# Designing a nanobody against the heme-degrading monooxygenase HmoA

The target was HmoA from Actinomycetes: MSRLRVLVYAAAPESDPDAVSAAYRRISEALRGTPGLLGNELLRSTLDDGAFLVMSEWESREAFEGWEQGSSHRDTTAPLRPFQDASKGRPFGIYQVVASY

The starting nanobody was: EVQLVESGGGVVQPGGSLRLSCAASGFSISDHILYWYRQAAGIERELIASIIVAGVAKYVDSVKGRFTISRDNSENTMYLQMNSLRAEDTGLYYCAAFDVAGRLLDGELYWGQGTLVTVSS

The predicted pose of the binder on its target:
Amino acid sequence: MSRLRVLVYAAAPESDPDAVSAAYRRISEALRGTPGLLGNELLRSTLDDGAFLVMSEWESREAFEGWEQGSSHRDTTAPLRPFQDASKGRPFGIYQVVASY
Amino acid sequence: EVQLVESGGGVVQPGGSLRLSCAASGFSISDHILYWYRQAAGIERELIASIIVAGVAKYVDSVKGRFTISRDNSENTMYLQMNSLRAEDTGLYYCAAFDVAGRLLDGELYWGQGTLVTVSS
Repeated sequence: MSRLRVLVYAAAPESDPDAVSAAYRRISEALRGTPGLLGNELLRSTLDDGAFLVMSEWESREAFEGWEQGSSHRDTTAPLRPFQDASKGRPFGIYQVVASY
Repeated sequence: EVQLVESGGGVVQPGGSLRLSCAASGFSISDHILYWYRQAAGIERELIASIIVAGVAKYVDSVKGRFTISRDNSENTMYLQMNSLRAEDTGLYYCAAFDVAGRLLDGELYWGQGTLVTVSS
């Protein structure tokens, strides 16, 4: 089973530059101990002010799918939803890891 | 049934203005990212504007300062105000929506049928 990377793009409004970080802290607490979750990080763009990326790594697509189908998924991610960013089309990316060094 | 229906397209002279509307039915736009795309003949659809649930709007460089996306959740409708229109703005304009409350693995954009905008003298 290949590892899966899930990227969620977010943007903080100028009026509340800490909004994404605050939402991420709430989500990260709720994600503690999630089966199959290998890591979760909040990245801030160094090139685009106010742009962020929530990157998670899952042991497999099945592990991520199992979490998304669970009853707590919707409530766990609610704090980030207002800030999900569509400037690149979809506000997310899902990638299968095909090589590692 | 989930639908997005655009209106307000037409023929306009260069420098003119149009306001496009996109009415949603079968779902509430309040939990959706909303988009406008355009497609000129012979090229791929281009995202030109988006507005997130929190109301932050973003634009591609070619339309910044001329176009304004907005949403009215109480009317379940989004808009594109297009000012200072140019010949290169001619194309088929689509609205789209993405449900941010749903599962990403099932996530697809909902698309409208498009409304034609022609900028010609």

The site centred on target residues R81 to F92, which faced the nanobody's CDR1 and CDR2 loops and part of CDR3. Further along, CDR3 reached a target helix bearing F64, E65 and E68, and the strand residue I94. Numbering is sequential along each chain, with no antibody scheme applied.

All structures and binding changes were predicted by computation, and none was checked by experiment. Each design was made from, and compared with, the best so far, called the parent sequence.

Design 1. The swaps I52F and A54L altered CDR2, where I52 touched target F83, and A54 lay against target P82 and F83 with a backbone hydrogen bond to P82. The pair was predicted to be neutral. F52 moved to target D85 and A86, and L54 kept its neighbours but lost the bond. Binder V56 left target P13, and binder K58 lost its salt bridge to target D85. The new packing may have offset these losses.

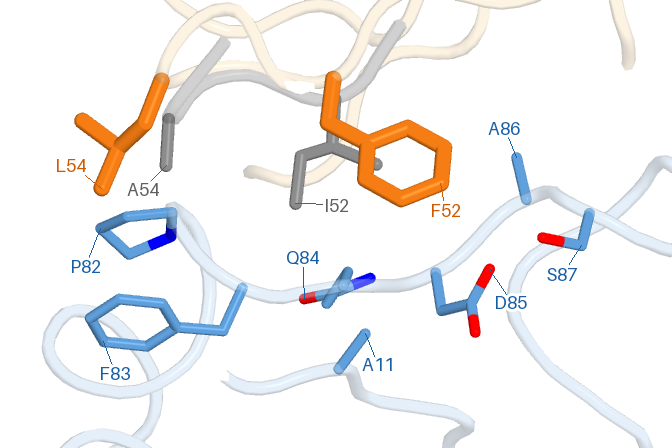
I52F and A54L near target P82, F83, D85 and A86, with old side chains gray, new ones orange and target residues blue. Here and below, any dashes link polar atoms that lie close in one sampled model; the text goes by what most predictions agree on, which may be fewer bonds.

Design 2. In CDR3, R103Y replaced an arginine resting on target E68 and Q69, and L109E a leucine that grazed target R90. The ranking hardly moved. Y103 kept both contacts and added target H73, E109 had no steady partner, and binder Y35 lost touch with target G89. The positive charge at 103 seemed dispensable.

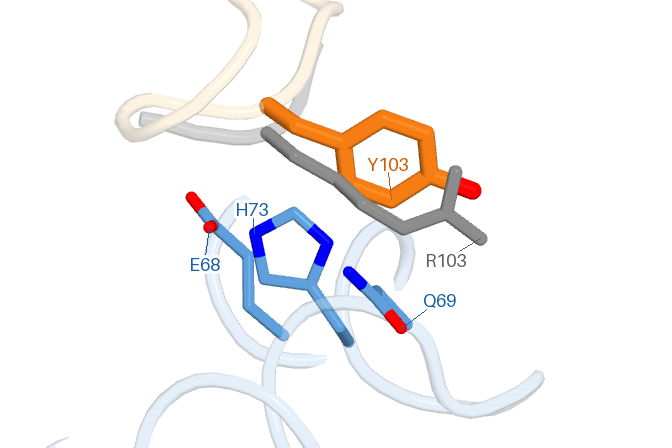
R103Y beside target E68, Q69 and H73.

Design 3. S50L changed a CDR2 serine touching target A86, while V100D changed a CDR3 valine that contacted target R81 and Q84 and hydrogen-bonded to R81 through its backbone. These swaps were expected neither to help nor to hurt. L50 met target S87, and D100 only brushed its neighbours, forming no salt bridge with R81. Gains and losses elsewhere may have cancelled out.

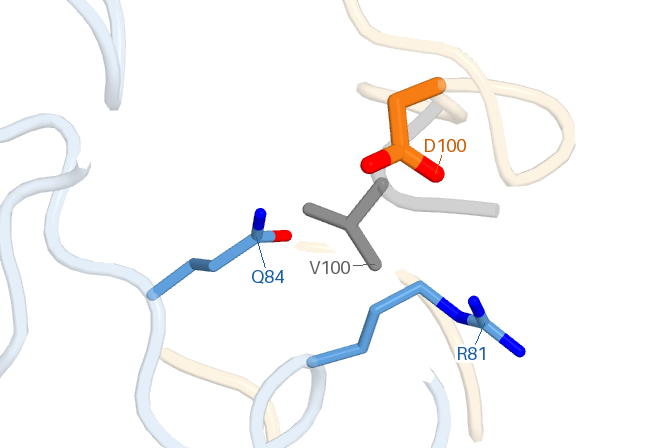
V100D beside target R81 and Q84.

Design 4. V53F and V56Y enlarged two CDR2 valines that sat on target P82 and P13, respectively. This design ranked lower. It could not be placed reliably on the target, so crowding of the prolines by the rings was only a possible explanation.

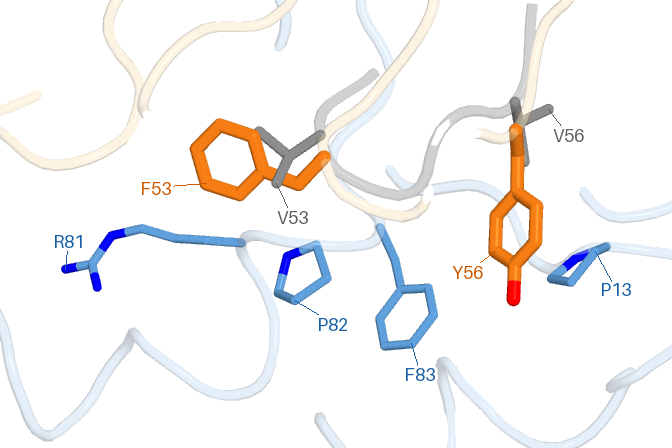
V53F and V56Y near target P13 and P82.

Design 5. L105N put an amide in place of a CDR3 leucine that touched target F64, E65 and I94 and made a backbone hydrogen bond to E68. Predicted binding was about unchanged. N105 lost the packing but hydrogen-bonded to target E68, which perhaps compensated.

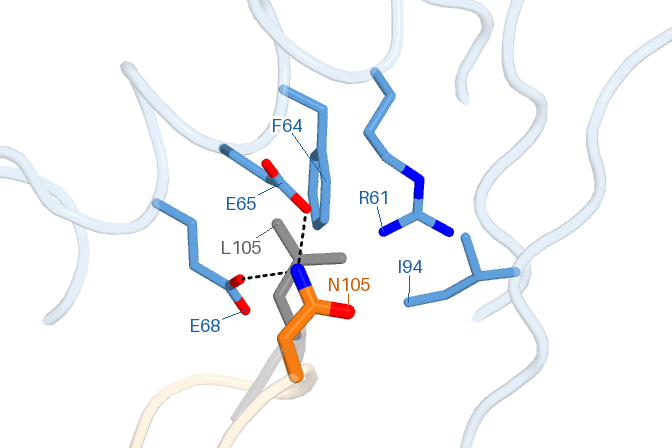
L105N among target F64, E65, E68 and I94.

Design 6. Y35F removed the hydroxyl from a CDR1 tyrosine that contacted target A86 and G89 and hydrogen-bonded to the G89 backbone. The swap was predicted to boost binding and entered the parent sequence. F35 kept only the A86 contact. A hydroxyl must shed water to enter an interface, and this one's bond may not have repaid that cost.

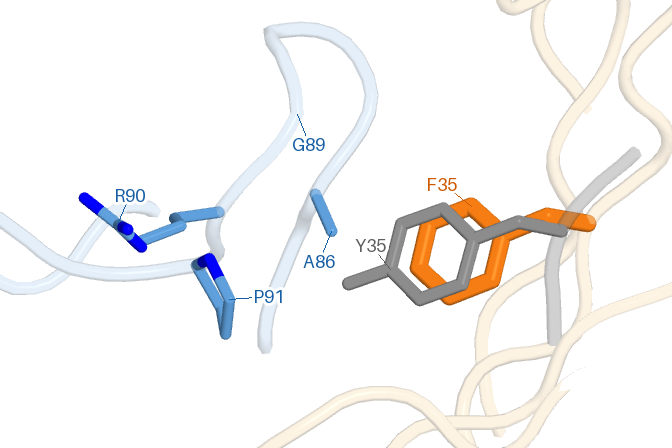
Y35F beside target A86 and G89.

Design 7. V56R and V100Y replaced one valine on target P13 and another against target R81 and Q84. Together they were predicted to be strongly deleterious. No dependable pose emerged; the larger side chains may have fitted poorly, but neither could be singled out.

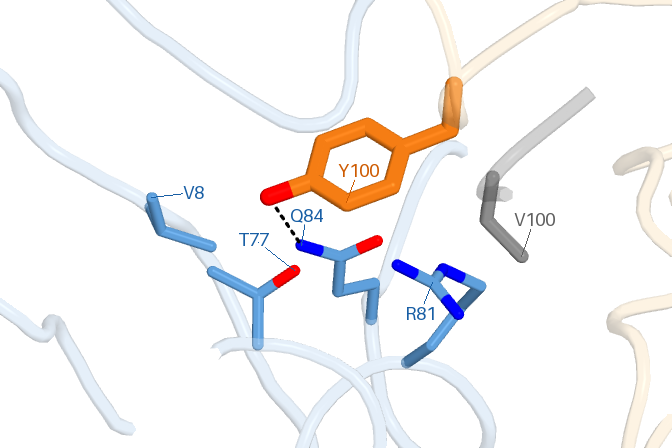
V100Y near target R81 and Q84.

Design 8. S50T changed a serine that now just grazed target S87, and A54R the alanine on target P82 and F83. The pair was expected to hurt. T50 settled against S87, and R54 retained both contacts and the backbone bond to P82, so the contacts did not explain the decline.

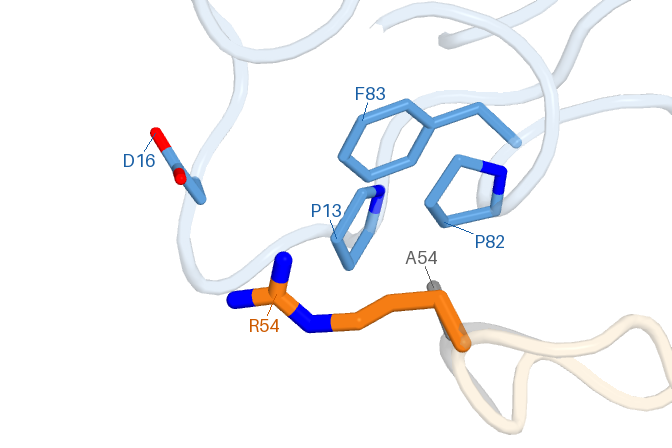
A54R near target P13, P82 and F83.

Design 9. A101K and L104A altered CDR3, where A101 touched target R81, and L104 touched target F92 and bonded through its backbone to target E68. The design ranked higher and became the parent sequence. K101 only skimmed R81, while A104 kept the bond and the F92 contact and added target F64. A smaller side chain may have let the loop nestle against these rings, although neither swap was tested alone.

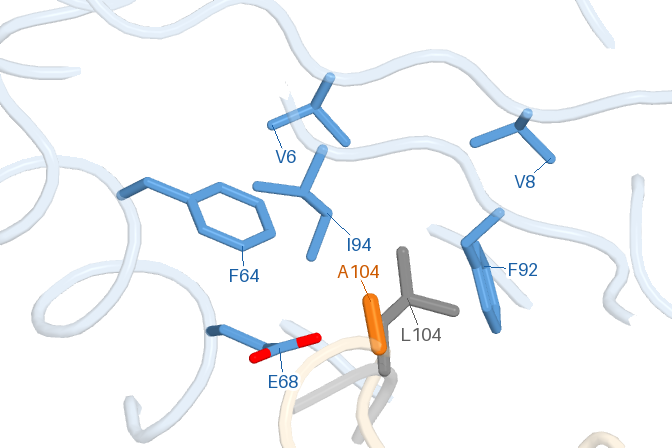
L104A among target F64, E68, F92 and I94.

Design 10. I52R introduced a charge where isoleucine lay against target F83 and Q84. It was predicted to diminish binding sharply. The resulting pose was uncertain, but a long, charged side chain plausibly suited this partly nonpolar spot less well than isoleucine or phenylalanine.

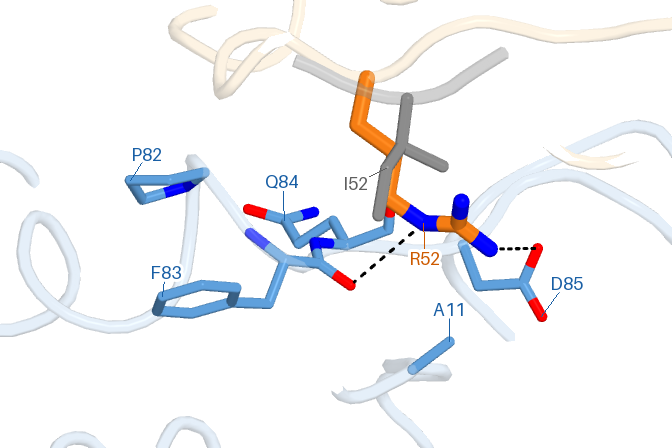
I52R near target F83, Q84 and D85.

Design 11. V100Y was paired with R103N; the valine had touched target R81, and the arginine target E68 and Q69. The result ranked below the parent sequence. Y100 spread across target R81, Q84 and P91, whereas N103 held only E68. Both designs containing Y100 had declined, which suggested, without isolating it, that the ring was unfavorable despite its wider contact.

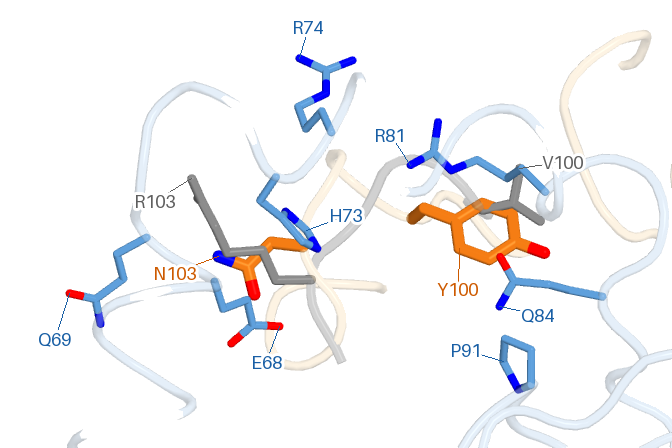
V100Y and R103N near target E68, Q69, R81 and Q84.

Design 12. F35Y restored the hydroxyl to the ring touching target A86, and D106S changed a CDR3 aspartate with no stable target contact. The combination was predicted to be deleterious. Y35 regained its bond to target G89, and S106 remained unengaged. This agreed with design 6 in favoring phenylalanine, though D106S may have contributed.

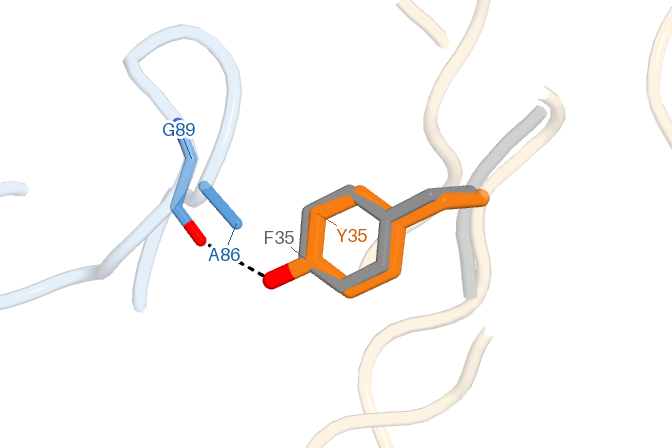
F35Y beside target A86 and G89.

Design 13. I52Y and A54K replaced the isoleucine on target F83 and Q84 and the alanine on target P82 and F83. The design ranked far lower, and no trustworthy pose was found. Since phenylalanine and leucine had been tolerated here in an earlier parent sequence, added polarity and charge seemed likelier causes than size alone.

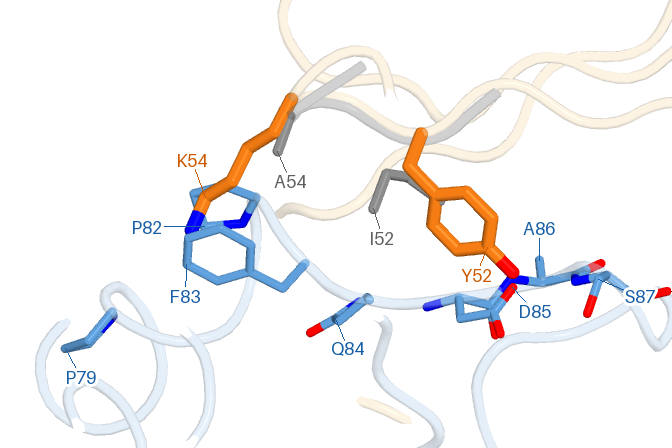
I52Y and A54K overlaid on the parent pose, near target P82, F83 and Q84.

Design 14. G102D and R103G changed a CDR3 glycine with no steady partner and the arginine on target E68 and Q69. Predicted to be beneficial, both swaps joined the parent sequence. D102 lightly touched target F92, and G103 grazed E68 and F92. Elsewhere, binder A104 gained target I94 and binder V56 gained target A11. Moving the flexible glycine may have let the loop seat better.

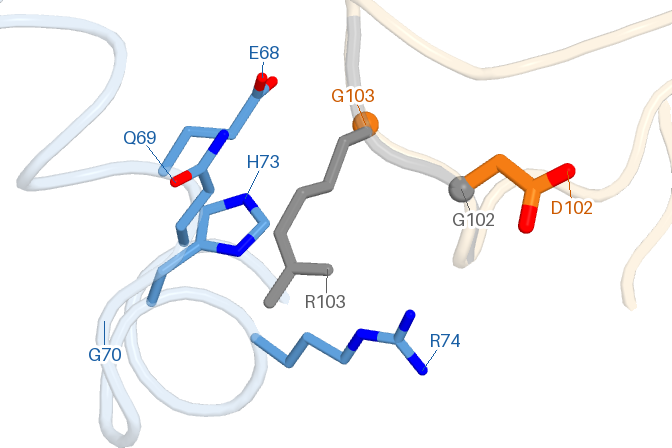
G102D and R103G near target E68, Q69 and H73.

Design 15. K58G removed a CDR2 side chain that formed salt bridges with target D48 and D85 and leaned on S87. The swap was expected to hurt badly. G58 made no lasting contact, and binder A104 slipped off target I94. Loss of the charge pairing was the likely cause, perhaps compounded by a looser backbone.

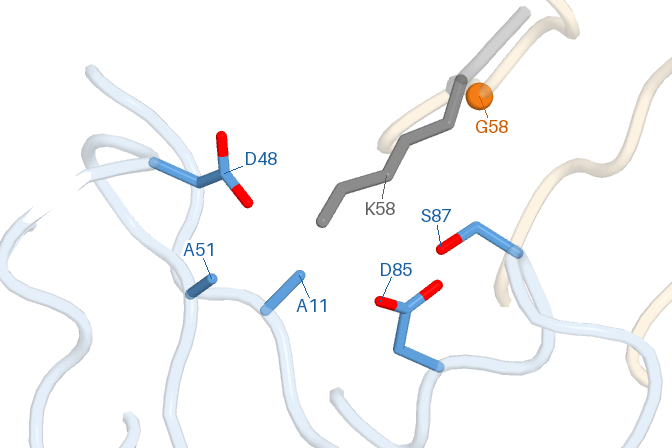
K58G near target D48, D85 and S87.

Design 16. L105H replaced the leucine lying across target F64, E65, E68 and I94. It was predicted to diminish binding. H105 contacted target F64, F92 and I94 and hydrogen-bonded to E68, but binder A104 lost its hold on F64, F92 and E68. Because polar asparagine had been tolerated earlier, displacement of this neighbour was a better explanation than polarity.

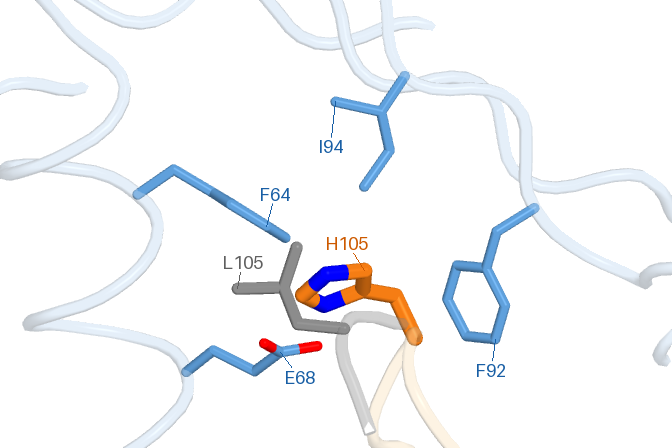
L105H among target F64, E68, F92 and I94, with the old binder overlaid on the new pose.

Design 14 was the best overall. It carried Y35F, A101K, G102D, R103G and L104A, ranked far higher than the starting nanobody, and had a confidently predicted interface.

Its sequence was: EVQLVESGGGVVQPGGSLRLSCAASGFSISDHILFWYRQAAGIERELIASIIVAGVAKYVDSVKGRFTISRDNSENTMYLQMNSLRAEDTGLYYCAAFDVKDGALDGELYWGQGTLVTVSS

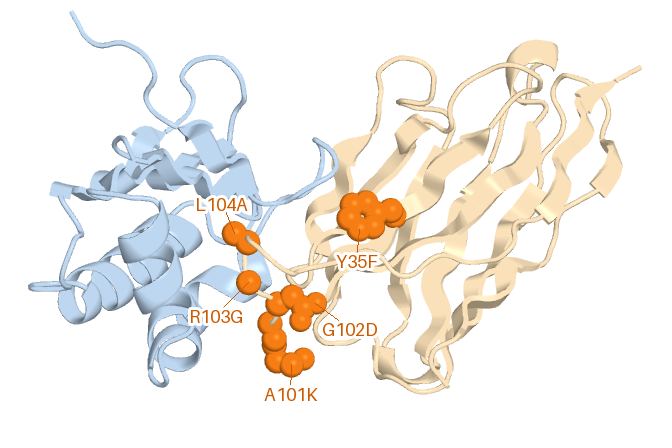
The final complex, with the target pale blue, the binder pale orange and side chains that differ from the start as orange spheres.

Against this target, the predictions favored mostly nonpolar packing anchored by binder K58, whose positive charge met target D48 and D85. They preferred phenylalanine to tyrosine at binder position 35, a nonpolar residue at 52 beside target F83, and compact residues at 53, 54 and 56 along target P82 and P13. Binder I33, L47 and F98 also supported the interface but were never varied.

In CDR3, the predictions favored K101 with A104 and D102 with G103, each tested only as a pair. The small A104 lay against target F64, F92 and I94 with its backbone bonded to E68 and R90, alongside binder L105, while binder V100 rested on target R81. The predictions argued against removing K58 and against arginine at 52 or histidine at 105. Less directly, they disfavored positive charge at 54 and bulky residues at 53, 56 and 100. Extra contacts or hydrogen bonds alone were no guarantee of better predicted binding.